# Shaping a minibinder for a *Lactococcus lactis* flavodoxin domain

One residue from the end of this target's chain sits a phenylalanine, offering its ring to any binder that comes close. The target is a flavodoxin domain-containing protein from *Lactococcus lactis*, and our starting point is a helical minibinder of 71 residues. Every structure and outcome here is computed by a model, and none has been checked by experiment.

Target sequence: MRTLIAYAGKTGNTAKCARKLAIHLNQVTLVDLNAEVVNPKDFDAVIVASPVYSHKFERSVGSFLKKYQEILQTKPFAAFVTMVEYDSFTKVIKKEIAEPLRKKAVAIANFGGEVNNSTPFN

Starting binder: MLTYEEKLEKLKEAGKKKGIPEENIEDAAILLFLKEYFGINPEELKKTFNLPGVESDFEFLEKAYDKIKNQ

Here is the predicted structure of the unmutated complex.
């Protein structure tokens, strides 16, 4: 299964989490959406990963979700955020991921705002 | 087909009856979602992300999840 991990943040916590997930996937392509253009139609499954600032996904991730919403609804789709403000998680997800895509997602989760040396979820 | 939210709620229901802390059920659910849809081995994820609270209850939660996803 060819999996796309589309994330934002070159050296941040989100990029670290994305790379750690990728280690366990046989056919994975990691794309920093601030550096590269990618079409999710070329993949069997899609994971997006984003930090959250001011209750929004990073701009390139938000634009990617909006542009490819219909394609993403036809594939296994997961979204992971790295946000400190846990109480706002549900509100941000409902705002930033359109309901048809959000309802079809196989997983949406918060990995927390910081990853220590042992790499806990939070 | 159940949404991830519905699967999670059913898994919480089963795990709470077993006396499993909700936080551990939620962590296990992430591993099970990743296994089901992305083929990632939960044992490798536990090592990579260091999830000690999940280990003793994971077999029960995995069996419960398998029944739930087949509904």
């Amino acid at each position: 299964m060819r999996t796309l991990i589309a994330y934002a943040g070159k050296t941040g916590n989100t990029a670290k989490c994305a790379r750690k997930l990728a280690i366990h996937l046989n056919q994975v392509t990691l794309v920093d959406l601030n550096a590269e253009v990618v079409n999710p139609k070329d993949f069997d499954a899609v994971i997006v990963a984003s930090p959250v600032y001011s209750h929004k996904f990073e701009r390139s991730v938000g634009s990617f979700l909006k542009k490819y919403q219909e394609i993403l609804q036809t594939k296994p789709f997961a979204a992971f955020v790295t946000m400190v403000e846990y109480d706002s998680f549900t509100k941000v997800i409902k705002k930033e991921i359109a309901e048809p895509l959000r309802k079809k997602a196989v997983a949406i989760a918060n990995f927390g705002g910081e990853v220590n040396n042992s790499t806990p979820f939070n | 087909m159940l949404t991830y939210e519905e699967k999670l709620e059913k898994l919480k229901e089963a795990g709470k009856k077993k006396g499993i802390p909700e936080e551990n059920i939620e962590d296990a659910a992430i591993l099970l979602f990743l296994k089901e849809y992305f083929g990632i081995n939960p044992e490798e994820l536990k090592k990579t992300f260091n999830l000690p609270g999940v280990e003793s209850d994971f077999e029960f939660l995995e069996k419960a999840y398998d029944k739930i996803k087949n509904q």

That phenylalanine is the target's F121, and the binder meets it with I30, L31, F49 and L51. The binder's second helix also lies against nonpolar strand residues, including the target's I47, A78, F80 and A107. Its first helix reaches the stretch around the target's V106, while its third meets the target helix carrying K20 and H24.

Each step mutates the reference, meaning the best design so far, and is compared with it.

## Step 1: F33E + F38R

F33E + F38R in the binder: likely a far poorer binder than the reference. Both positions are on the second helix, where F33 rests on the target's A107 and F38 nestles among M1, T3, L25, I47, A78 and V106. The model cannot place the mutant with confidence, so there are no new contacts to read. Burying charge in such greasy surroundings is plausibly costly, though we cannot divide the blame between the mutations.

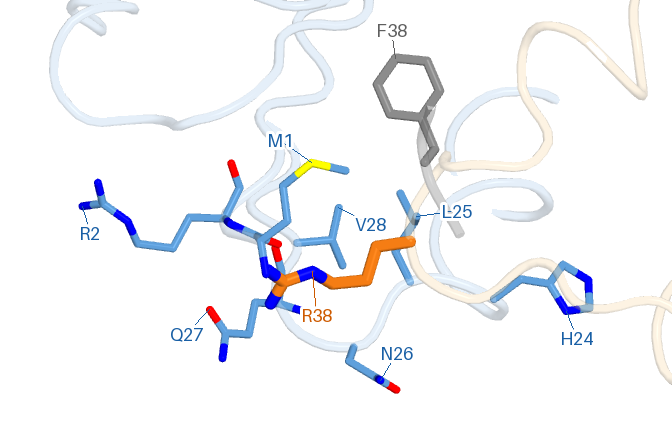
F38R laid onto the earlier design's pose near the target's M1, H24 and L25, with the old side chain gray, the new one orange and target residues blue. Throughout, dashed lines are the polar contacts of just the one model drawn; a bond that most other predictions lack is treated as absent in the text.

## Step 2: F33S

On this prediction, F33S would make binding much stronger. The binder gives up a ring against the target's A107 and gains a hydrogen bond from serine to the backbone of V106. This spot seems to suit a small polar group that can reach the main chain better than a bulky ring. The mutant becomes the reference.

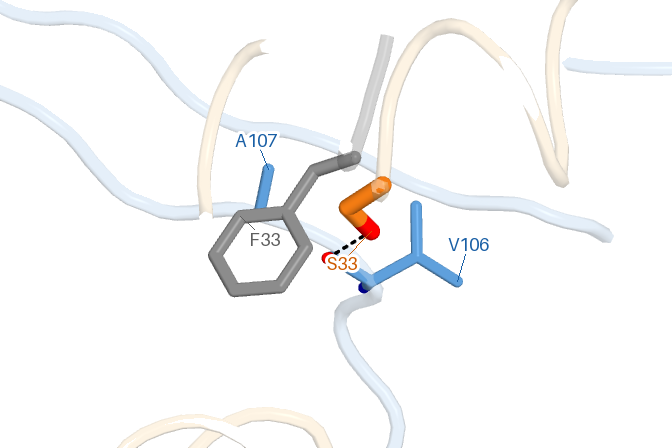
F33S beside the target's V106 and A107.

## Step 3: S33G

Probably, S33G leaves the binder holding the target less tightly. Glycine has no hydroxyl, so the hydrogen bond goes and the residue only grazes the target's V106. Elsewhere, the binder's L34 picks up A107, and E44 takes over from L45 and T48 in packing against H24. Smallness alone is apparently not serine's whole advantage, although glycine may also destabilize the helix. We keep S33.

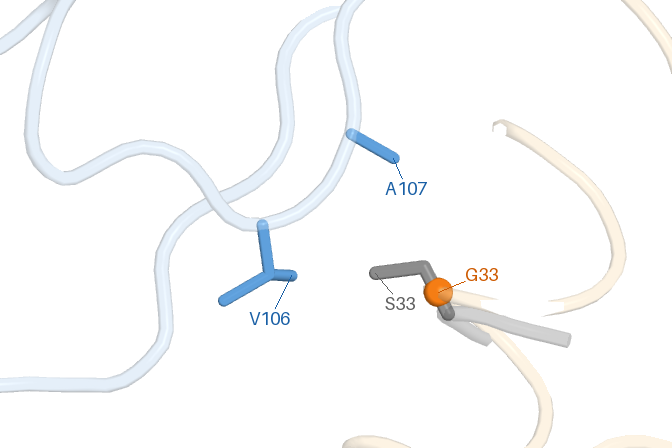
S33G next to the target's V106 and A107.

## Step 4: Y37L + F49W

With Y37L + F49W, the binder is expected to bind far less tightly. In the reference, Y37 on the second helix covers the target's V106, and F49 on the third sits against K20 and F111. The mutant has no dependable pose. Leucine may cover too little, or tryptophan may be too large, but the pair does not tell us which. Neither is kept.

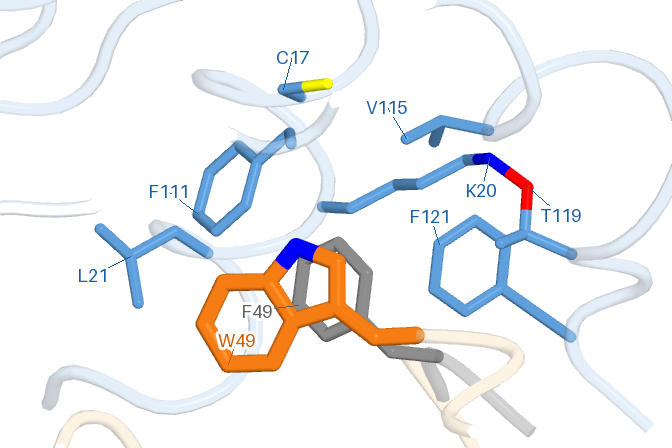
F49W among the target's C17, K20, L21, F111 and F121.

## Step 5: T3D

If we introduce T3D, the model anticipates looser binding. The binder's T3, in the loop before its first helix, just brushes the target's K103. An aspartate could in principle pair with that lysine, but it stays just as marginal, and the binder's T48 stops packing on H24. These contacts offer no clear explanation, and threonine stays.

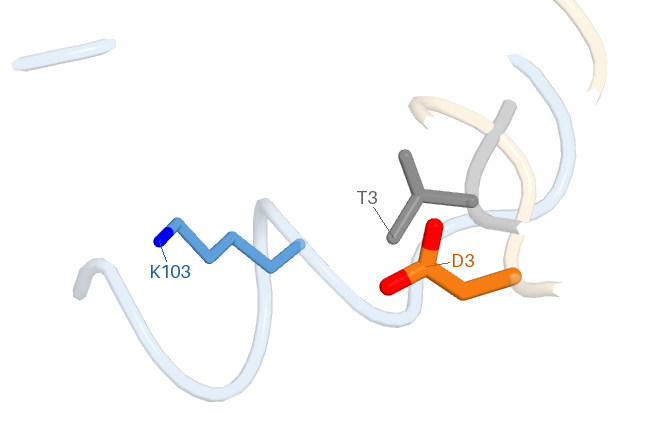
T3D near the target's K103.

## Step 6: S33F + F38V

S33F + F38V in the binder: likely a much weaker binder than the reference. No reliable pose emerges. The first mutation removes the hydroxyl that bonds to the target's V106 backbone, undoing step 2. The second shrinks the ring lodged among the target's T3, L25, A45, I47 and A78. Reverting position 33 should already hurt, so the valine's share is unclear. The reference stands.

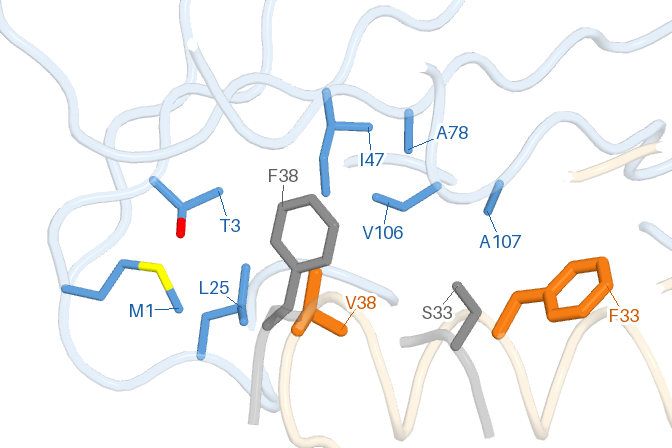
F38V + S33F, with the target's L25, I47, A78, V106 and A107.

## Step 7: E44D

On this prediction, E44D would strengthen binding. On the binder's third helix, E44 makes only glancing contact with the target's H24, whereas D44 packs against it. The charge is unchanged and the side chain is one carbon shorter, so the gain may come from a closer fit with less flexibility to give up. D44 joins the reference.

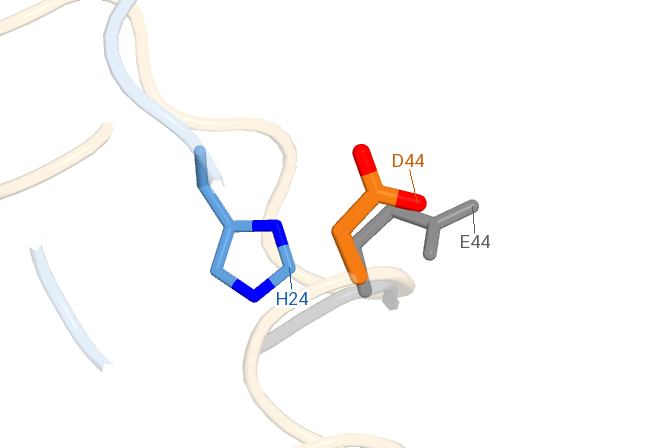
E44D beside the target's H24.

## Step 8: L31I

Probably, L31I loosens the binder's grip. L31, on the second helix, skims the target's F121, and isoleucine actually packs against it more fully, so the contacts do not explain the loss. One possibility is that isoleucine, which branches next to the backbone, sits less comfortably in a helix. Leucine stays.

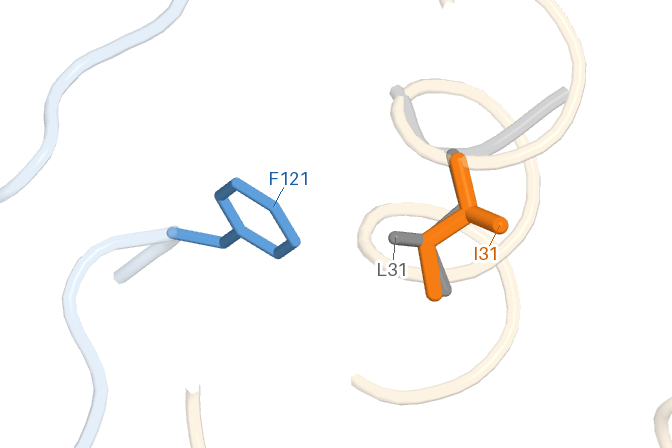
L31I next to the target's F121.

## Step 9: L31I + L51Q

With L31I + L51Q, the binder is expected to bind much less tightly. L51, in the loop after the third helix, normally leans on the target's F121. In the mutant neither I31 nor Q51 keeps a consistent hold on the target, and the binder's T48 and F49 stop packing on K20.

The drop is larger than with L31I alone, which implicates the glutamine, at least alongside I31. A polar amide is probably a poor replacement for leucine against that ring. Both mutations are dropped.

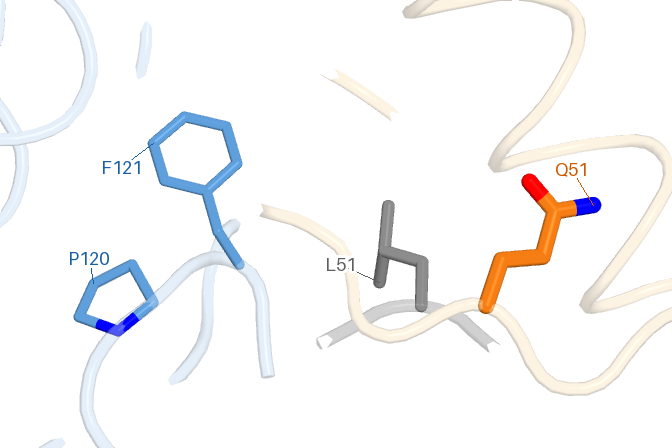
L51Q near the target's P120 and F121.

## Step 10: S33M + L34V

If we introduce S33M + L34V, the forecast is far looser binding. These neighbors on the second helix do different jobs: S33 bonds to the target's V106 backbone, while L34 reaches F80. The mutant's placement is too uncertain to give contacts. Methionine lacks the hydroxyl and valine may fall short of F80, so either could be responsible. The reference is unchanged.

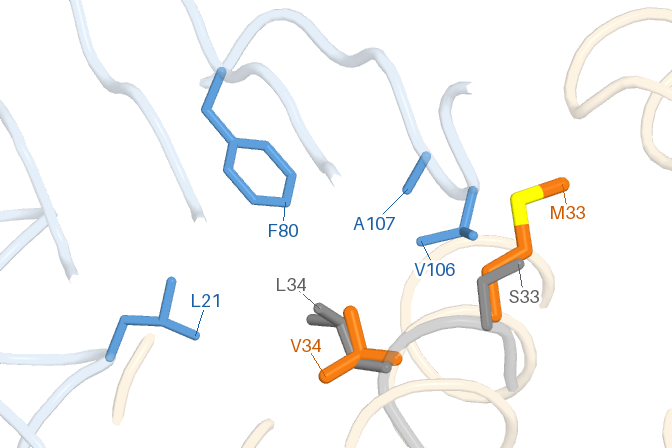
L34V + S33M laid onto the earlier design's pose, with the target's L21, F80, V106 and A107.

## Step 11: Y37F

Y37F in the binder: likely a poorer binder than the reference. Both rings pack on the target's V106, and only the hydroxyl differs. It may help by facing water at the edge of the interface, but the contacts show no specific role for it. We keep tyrosine.

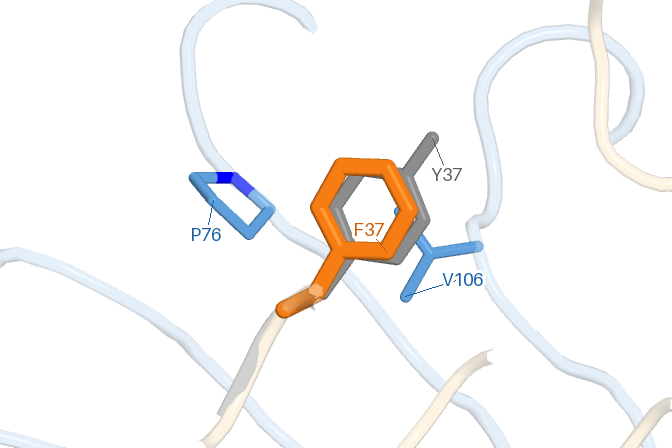
Y37F beside the target's P76 and V106.

## Step 12: N50G

On this prediction, N50G would weaken binding. N50 lies in the binder loop between F49 and L51 and has no lasting contact with the target, while glycine comes just within reach of N117 and P120. With no contact lost, the cause is unclear. Asparagine stays.

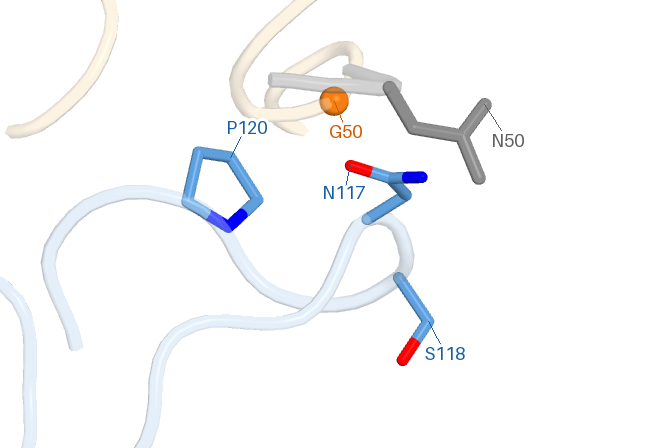
N50G near the target's N117, S118 and P120.

## Step 13: Y4R + T48S

Probably, Y4R + T48S leaves the binder holding the target more tightly. On the first helix, Y4 packs on the target's V106 and A107. Arginine keeps those contacts, extends to A105 and I108, and hydrogen bonds to the backbone of R102 and A105. Its long stem suits nonpolar surface, and its tip suits backbone carbonyls.

On the third helix, S48 retains threonine's hydrogen bond to the target's H24 and trades packing on K20 and H24 for a backbone hydrogen bond to K20. The binder's F38 also loses contact with V106. Either mutation could supply the gain, and both enter the reference.

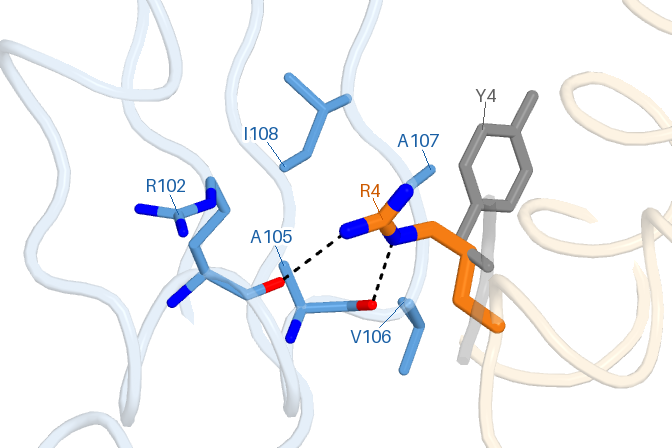
Y4R along the target's R102, A105, V106, A107 and I108.

## Step 14: N50G

With N50G on this updated reference, the binder is expected to bind about as tightly. N50 now grazes the target's S118, and glycine loses even that. Since the same mutation hurt in step 12, its effect seems to depend on the surrounding design. It is not adopted.

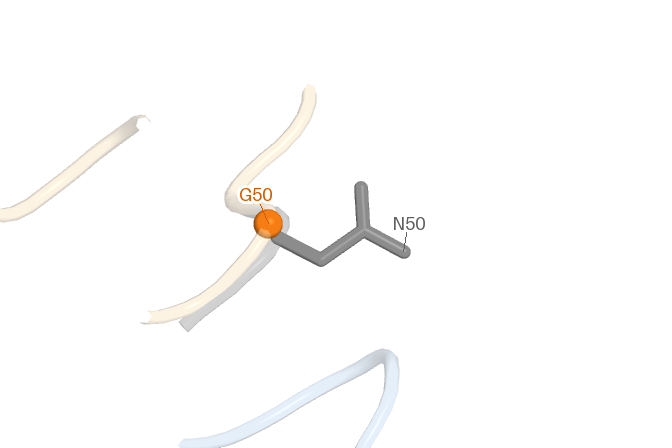
N50G, with no target residue close enough to be drawn.

## Step 15: F38V

If we introduce F38V, the model points to much looser binding. The binder's F38 packs on the target's T3, A45, V46, I47 and A78, whereas valine only skims M1, T3, L25, I47 and V106. The binder's S33 and L34 gain packing on V106 and A107, but R4 loses its bond to R102 and its contact with A107 and I108.

Here the mutation acts alone, suggesting that being hydrophobic is not enough: position 38 also needs the size to fill its pocket. Phenylalanine stays.

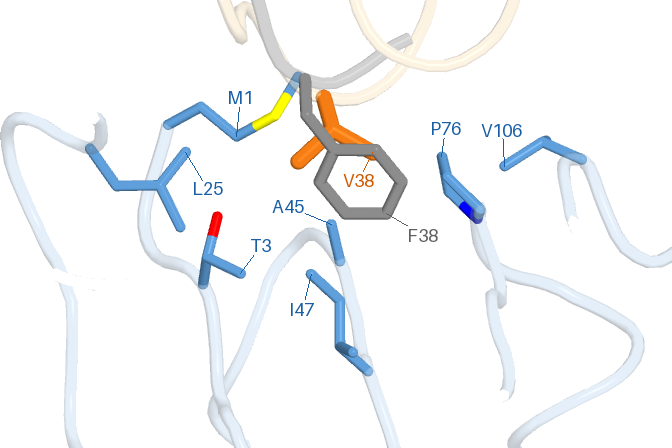
F38V among the target's M1, T3, L25, A45, I47 and V106.

## Step 16: N50G + Q71E

N50G + Q71E in the binder: likely on par with the reference. Glycine again gives up a faint contact with the target's S118. Position 71, the binder's last residue, stays clear of the target as either glutamine or glutamate, so the added charge presumably has little to act on. Neither mutation is kept.

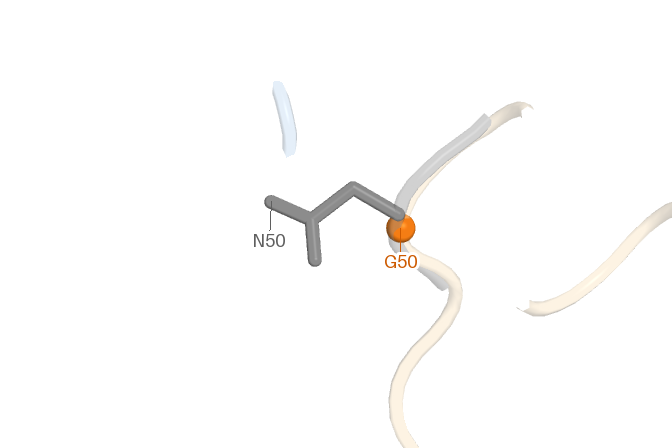
N50G, again with no target residue near enough to be drawn.

## What this target wants

The best design comes from step 13 and carries Y4R + F33S + E44D + T48S. It is predicted to bind far better than the starting binder, with a confidently modelled interface.

Final binder: MLTREEKLEKLKEAGKKKGIPEENIEDAAILLSLKEYFGINPEDLKKSFNLPGVESDFEFLEKAYDKIKNQ

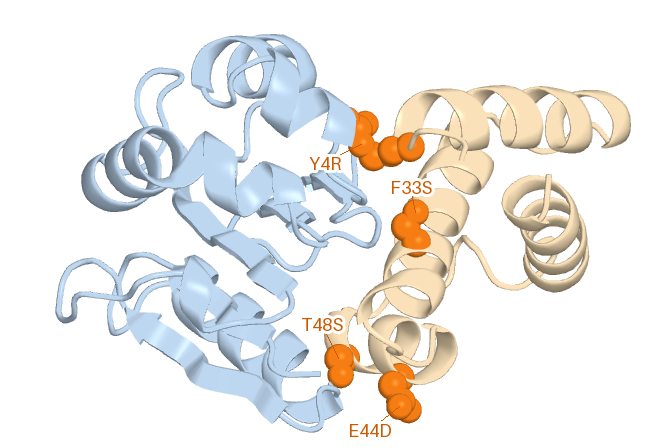
The final complex, with the target pale blue, the binder pale orange and the side chains that differ from the start as orange spheres.

The predictions favor a nonpolar center anchored by the binder's F38, in the pocket around the target's I47 and A78. Around the target's F121 they favor leucines at binder positions 31 and 51, and over V106, tyrosine at 37. The binder's L34 on F80 and F49 against L21 and F111 also carry the interface, though neither was changed alone.

Around that center, they favor well-placed polar groups: serine at binder position 33 for the target's V106 backbone, and aspartate at 44 against H24. Arginine at 4 and serine at 48 are favored as a pair, bonding to the target's R102 and A105 backbone and to K20 and H24, respectively.

They argue against shrinking the binder's F38, placing a ring or glycine at 33, and making L51 polar. Even mild changes such as L31I, Y37F and T3D are predicted to cost binding, so neither a similar side chain nor a nearby opposite charge guarantees a good fit.